# Substitutions in a minibinder against a Bacillota mRNA interferase

The target was an mRNA interferase from Bacillota.

Target sequence: MLRNNWSYRRGDIYLADLGEHRGHIQGGIRPVINIQNNSGSFFGPTLIVVPLTTELKKLKQPTHYVLNKQHGLNEPSMSVAEQIVTINKGQIIKYLGRTSQKHMQRIDESIRASLHLDPEDPFPIPECVEFP

Starting binder sequence: NEVLKRVLWVLENFGKMSDDERAFRTFQVAFDLQEEYGSIEEYKELVELMDEFGEDLQDTRYGGEEILYELIDKAIPIVKKHLQ

The two are predicted to dock like this:
């Protein structure tokens, strides 16, 4: 489907085969967003991606962001940054489109929340629930 | 036309919905509105307003829902005008 000299870039949306669902880990054939830097995307055999789902649940989780633009998607789709995964480029079925810089900034926010990349935890667990 | 009626229904019933239902219905009608009317200048204000509504829905996760209802109050008369 892709040209032999395809240039993979951060923000690309691909349809990819993630393999079997493994418990709560997303699987199956679904859209993914490439979040890997452009150098790694261009030269390496793999991509680091965030899967998309059409199940728009738990919107209040800061690791979720709904892409409300087409970008080659047929329905509103939610990125699930807590499920960052590495895929081989051979798992890519086709190119769907490229998200906007605006939407990548929102996805970046969700990734930072998921990986605790900010200096302080903006989403602490409730004080009344911690125990040994 | 049918998309516009669905948009109006979501706006008028938003307060009665759960968080998951709000997400599901809001983003679907906003997506459909952009798909059908996004290139039509007459509908530009409504399309942009519904896009803003969806973004604000995600931005008010921990409170501040007042902005959502302000946008609803602004959007309802615009939708009704297009349905006339």
């Amino acid at each position: 489907m892709l040209r032999n000299n395809w240039s993979y870039r951060r923000g690309d949306i691909y349809l990819a085969d993630l393999g079997e669902h493994r418990g709560h880990i997303q699987g199956g054939i679904r859209p993914v967003i490439n979040i890997q830097n452009n150098s790694g995307s261009f030269f390496g055999p793999t991509l680091i991606v965030v899967p998309l789902t059409t199940e728009l649940k738990k919107l209040k989780q800061p690791t979720h962001y709904v892409l409300n633009k087409q970008h080659g998607l047929n329905e509103p789709s939610m990125s699930v940054a807590e499920q960052i995964v590495t895929i081989n480029k051979g798992q890519i079925i086709k190119y769907l489109g490229r998200t906007s810089q605006k939407h990548m900034q929102r996805i970046d926010e969700s990734i930072r929340a998921s990986l605790h990349l900010d200096p302080e935890d903006p989403f602490p667990i409730p004080e009344c629930v911690e125990f040994p | 036309n049918e998309v516009l009626k669905r948009v109006l229904w979501v706006l008028e019933n938003f307060g009665k919905m759960s968080d998951d239902e709000r997400a599901f219905r809001t983003f679907q009608v906003a997506f459909d509105l952009q798909e059908e009317y996004g290139s039509i200048e007459e509908y530009k204000e409504l399309v942009e307003l519904m896009d803003e509504f969806g973004e604000d829905l995600q931005d008010t996760r921990y409170g501040g829902e007042e902005i959502l209802y302000e946008l609803i109050d602004k959007a309802i008369p615009i939708v009704k005008k297009h349905l006339q």

All structures and binding effects described here were inferred by computation, not observed in experiments.

## Helix 2 opposite target Leu56 and Val66

The first variant carried F27W, in binder helix 2, where Phe27 had rested against target Leu56, Leu59, Val66, Asn68 and Pro76. Entry note: this variant was predicted to bind less tightly than its parent, the starting design. Trp27 kept most of those contacts but lost Leu56, and neighboring contacts shifted. The larger indole probably fitted this mostly hydrophobic patch less well, and the substitution was dropped.

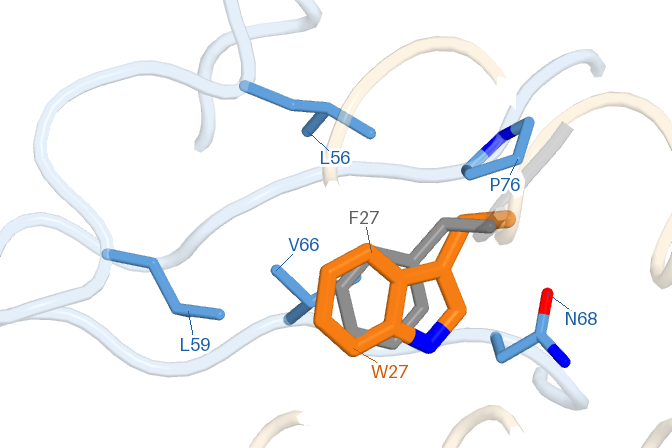
F27W, with the old side chain in gray, the new one in orange, and target Leu56, Leu59, Val66, Asn68 and Pro76 in blue. The close-ups each come from a single predicted structure, whose polar contacts are dashed; the text follows the consensus of the predictions, so the two can differ.

F27T replaced the same ring, which lay across the target's leucines and valine, with a small, branched, polar side chain. Set against the parent, the variant was a far weaker predicted binder. It could not be placed reliably on the target. Threonine was presumably too short and too polar to cover the patch, so Phe27 stayed.

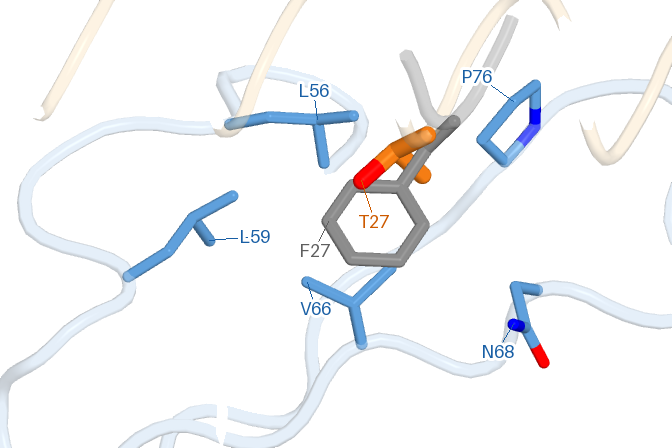
F27T beside target Leu56, Leu59, Val66, Asn68 and Pro76.

F27P put proline opposite the same patch. With it applied, binding was presumably reduced, and the parent was kept. Pro27 still touched target Leu56, Val66 and Pro76 but missed Leu59 and Asn68. Reduced coverage and strain in the helix were plausible costs, although the contacts did not explain why proline fared less badly than threonine.

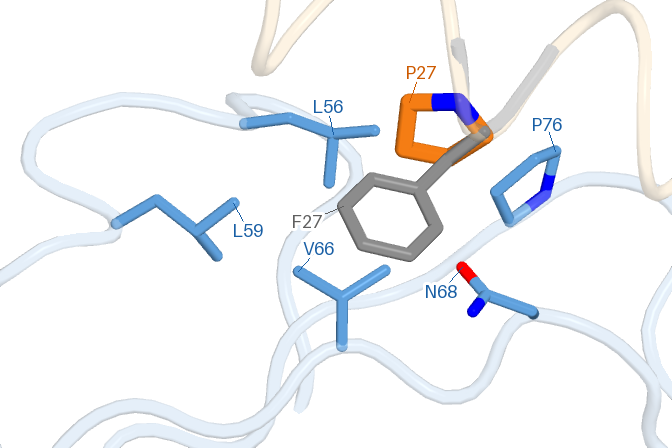
F27P with target Leu56, Leu59, Val66, Asn68 and Pro76.

## Helix 3 opposite target Leu59 and Tyr65

L57P altered binder helix 3, where Leu57 had leaned on target Leu59. The substitution likely disfavored complex formation by a large margin and was discarded. No dependable bound arrangement emerged. Proline both shortens the hydrophobic side chain and removes a backbone NH that helices use for hydrogen bonding, and either could have been responsible.

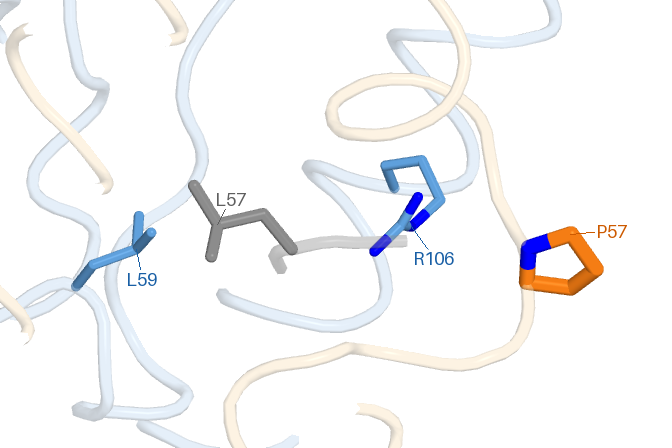
L57P, laid onto the parent's pose, with target Leu59 and Arg106.

E55I replaced binder Glu55, which had packed against and hydrogen-bonded to target Tyr65 while forming a salt bridge with Arg106. Entry note: the variant was predicted to bind far less tightly than the parent. Its position on the target was left uncertain. Isoleucine offers neither a charge nor a side-chain hydrogen-bond acceptor, which suggested that this basic stretch of the target needed the carboxylate. Glu55 was retained.

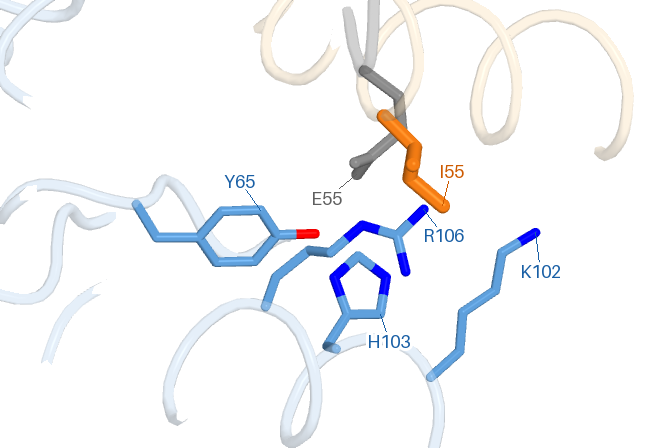
E55I near target Tyr65, Lys102, His103 and Arg106.

## Helix 2 along the target's loops

F27Y added a hydroxyl to the binder ring that covered target Leu56, Leu59, Val66, Asn68 and Pro76. Set against the parent, the variant was a roughly equivalent binder in the prediction. Tyr27 touched the same residues, suggesting that the six-membered ring supplied the fit while the hydroxyl added little. Phe27 remained in the parent.

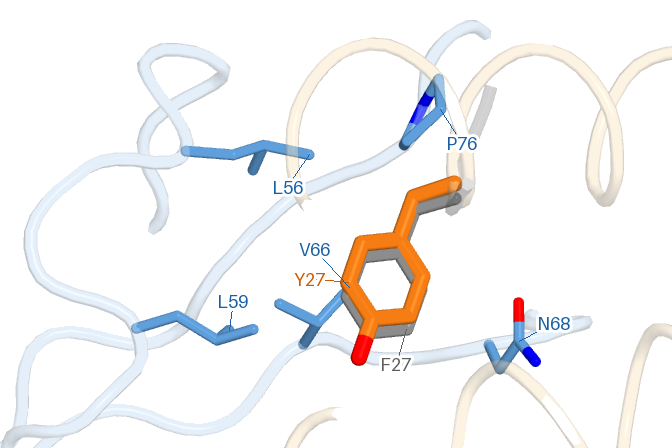
F27Y among target Leu56, Leu59, Val66, Asn68 and Pro76.

D19P changed the beginning of helix 2, where binder Asp19 had formed a salt bridge with target Lys60. With D19P applied, binding was presumably reduced. Pro19 made no lasting contact with the target, and binder Leu57 and Gln58 lost their packing against target Leu59. The missing charge pair was a likely cause, perhaps compounded by a backbone adjustment, and the variant was set aside.

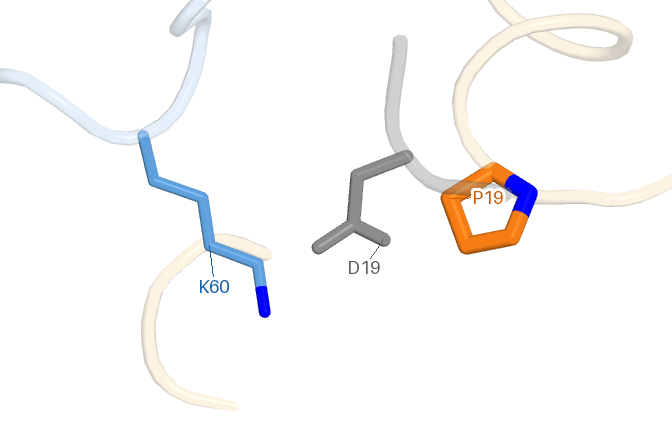
D19P and target Lys60.

F31W enlarged a ring farther along helix 2, where binder Phe31 had lain against the target loop residues Lys69, Gln70, Asn74, Glu75 and Pro76. The substitution likely favored complex formation, and this variant became the parent. Trp31 gave up Gln70 but reached target Asn68 and Leu73 and hydrogen-bonded to the backbone of Asn74. The loop apparently had room for a broader ring, and the indole NH offered a donor that phenylalanine lacks. Among the shifts elsewhere, binder Glu65 gained a salt bridge with target Lys60, while binder Gln28 slipped from target Pro76.

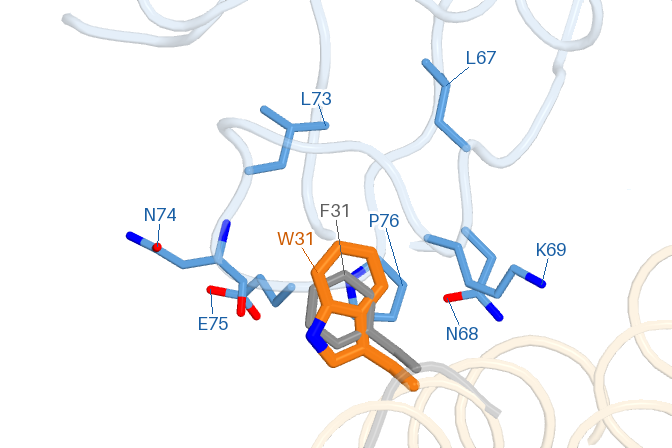
F31W with target Leu67, Asn68, Lys69, Leu73, Asn74, Glu75 and Pro76.

D19W, made on the new Trp31 parent, replaced the aspartate that both touched and charge-paired with target Lys60. Entry note: this variant was expected to bind less tightly than the parent. Trp19 lay against target Leu59 and Lys60, but the salt bridge was gone, and binder Asp20 lost its hold on target Lys57 and the Lys58 backbone. Added bulk seemed a poor exchange for these interactions, so Asp19 stayed.

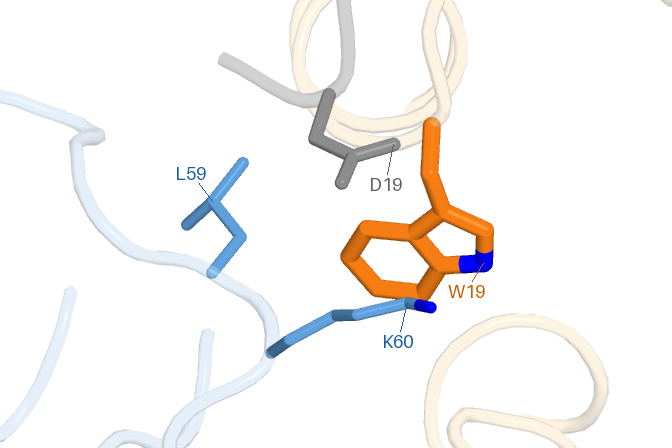
D19W beside target Leu59 and Lys60.

## Helix 3 and the flanking lysine contacts

L57V shortened binder Leu57, which had been in contact with target Leu59. Set against the parent, the variant was a far weaker predicted binder and was not kept. Val57 only grazed Leu59, and binder Arg61 came away from target Pro62. These modest changes did not fully explain so large a drop. Valine, like proline, suits a helix less well than leucine, so both substitutions may have disturbed the binder's own structure.

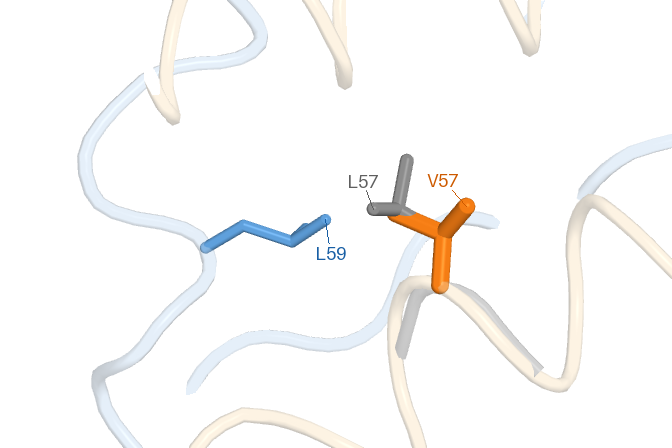
L57V opposite target Leu59.

Q58G removed the side chain of binder Gln58, which had touched target Leu59, Tyr65 and Val66 and hydrogen-bonded to the Val66 backbone. With Q58G applied, binding was presumably much reduced. The variant yielded no trustworthy complex and was dropped. Glycine probably cost the binder a polar anchor on the target's strand, and its flexibility may also have loosened helix 3.

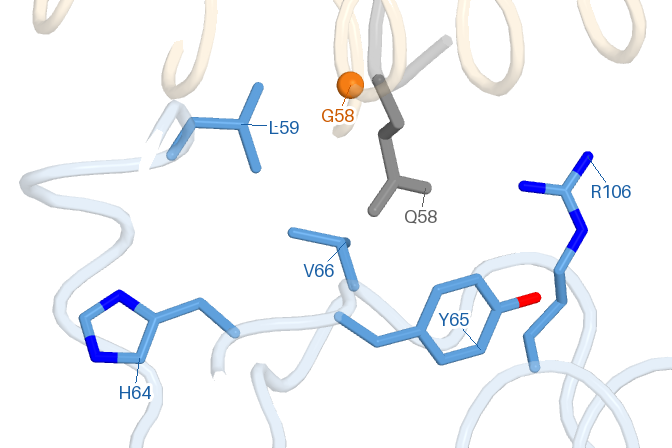
Q58G with target Leu59, His64, Tyr65, Val66 and Arg106.

D51E lengthened binder Asp51, which had rested on target Lys69 and formed a salt bridge with it. The substitution likely left complex formation about unchanged. Glu51 preserved the salt bridge without the packing contact, suggesting that charge mattered more here than exact length. The parent kept Asp51.

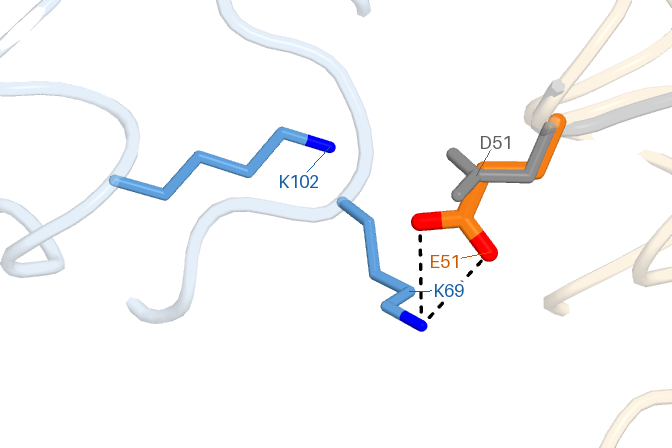
D51E near target Lys69 and Lys102.

D19S, back in helix 2, put a small, neutral side chain where binder Asp19 had paired with target Lys60. Entry note: the variant was computed to bind less tightly than the parent and was not carried forward. Ser19 scarcely reached Lys60, and the salt bridge from binder Glu65 to that lysine also disappeared. Proline, tryptophan and serine had now all fallen short at this position, pointing to the lost negative charge as their shared defect.

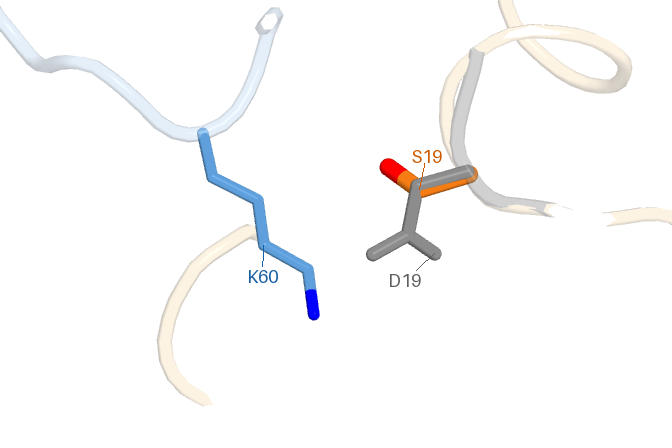
D19S beside target Lys60.

Q58N shortened by one methylene the binder amide that had contacted target Leu59, Tyr65 and Val66. Set against the parent, the variant was a stronger predicted binder, and Asn58 was carried forward alongside Trp31. It retained the packing against Tyr65 and the hydrogen bond to the Val66 backbone, although it no longer packed against Leu59 or Val66. The shorter amide may have made that bond with less loss of flexibility, but the contacts alone did not explain the gain. Binder Leu57 also lost contact with target Leu59, which supported the idea that its importance lay beyond that contact.

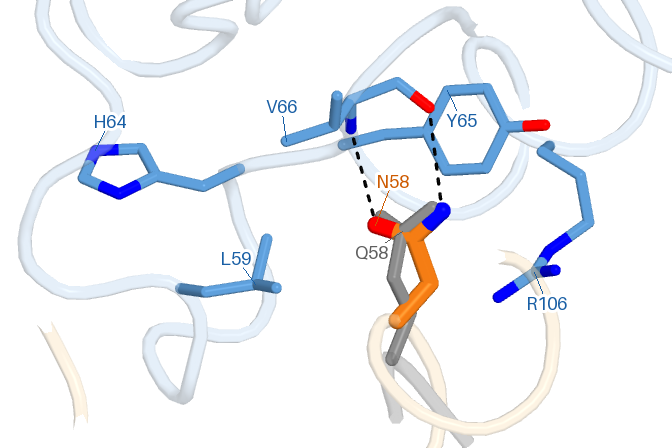
Q58N with target Leu59, His64, Tyr65, Val66 and Arg106.

## Around target Pro62 and Pro76

R61L changed the loop after helix 3, where binder Arg61 had lain against target Lys60 and Pro62, close to the like charge of target Arg106. With R61L applied, binding was presumably reduced. Leu61 kept Pro62 but lost Lys60, while binder Glu55 gained contact with target Lys102. Arginine's reach and polar tip seemed to be worth more than any relief from charge repulsion, and Arg61 was retained.

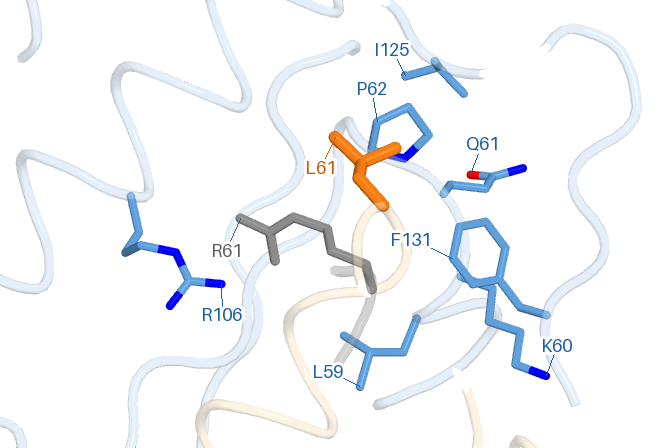
R61L with nearby target residues, including Leu59, Lys60, Gln61, Pro62 and Arg106.

Q28H altered helix 2 at binder Gln28, which had only brushed target Glu75 and Pro76. The substitution likely favored complex formation and was kept. His28 settled against Pro76, plausibly because a flat imidazole packs well against a proline ring. Elsewhere, binder Asp51 gained a salt bridge with target Lys102 and binder Glu55 regained its packing against target Tyr65. Binder Trp31 lost its hydrogen bond to target Asn74, so that bond appeared dispensable.

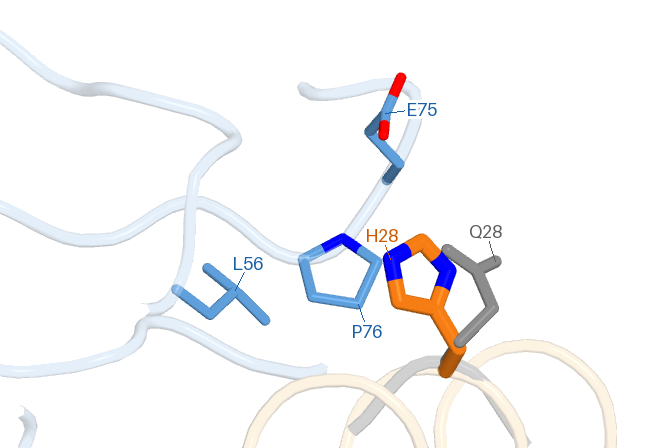
Q28H near target Leu56, Glu75 and Pro76.

## The whole interface

The best design combined F31W, Q58N and Q28H. It was predicted to bind far better than the starting design, and its interface was modelled with confidence.

Final binder sequence: NEVLKRVLWVLENFGKMSDDERAFRTFHVAWDLQEEYGSIEEYKELVELMDEFGEDLNDTRYGGEEILYELIDKAIPIVKKHLQ

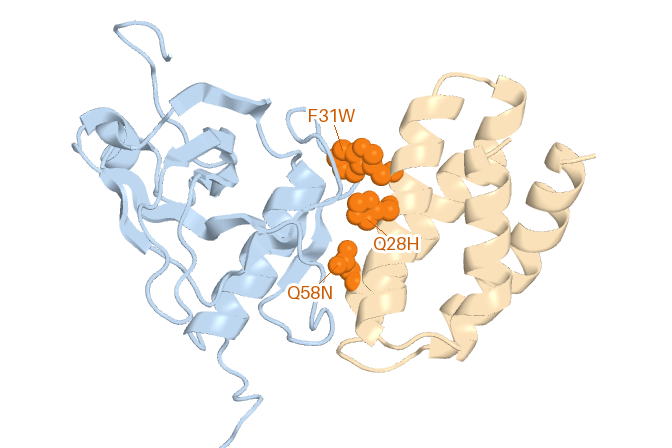
The final complex, with the target in pale blue, the binder in pale orange, and side chains that differ from the start as orange spheres.

The predictions favored a ring-bearing face on binder helix 2, with each ring sized to its site. Position 27 suited phenylalanine or tyrosine over target Leu56, Leu59 and Val66. Position 28 suited histidine against target Pro76, and position 31 suited tryptophan along the target loop from Asn68 to Pro76. On helix 3, they favored leucine at 57 and an amide at 58, preferably asparagine, bonded to the backbone of target Val66.

Around that core, the predictions favored acidic binder residues facing the target's basic ones: Asp19 opposite Lys60, aspartate or glutamate at 51 opposite Lys69, and Glu55 opposite Lys102 and Arg106. Binder Asp59 and Glu65 also formed salt bridges but were never varied. At 61, arginine was preferred to leucine, and in the final model it paired with target Glu109.

The changes to avoid, as far as the predictions went, were removing the charge at binder position 19 or 55, placing proline or glycine at the helical positions where they were tried, shortening Leu57, and replacing the ring at 27 with either a small side chain or the bulkier tryptophan.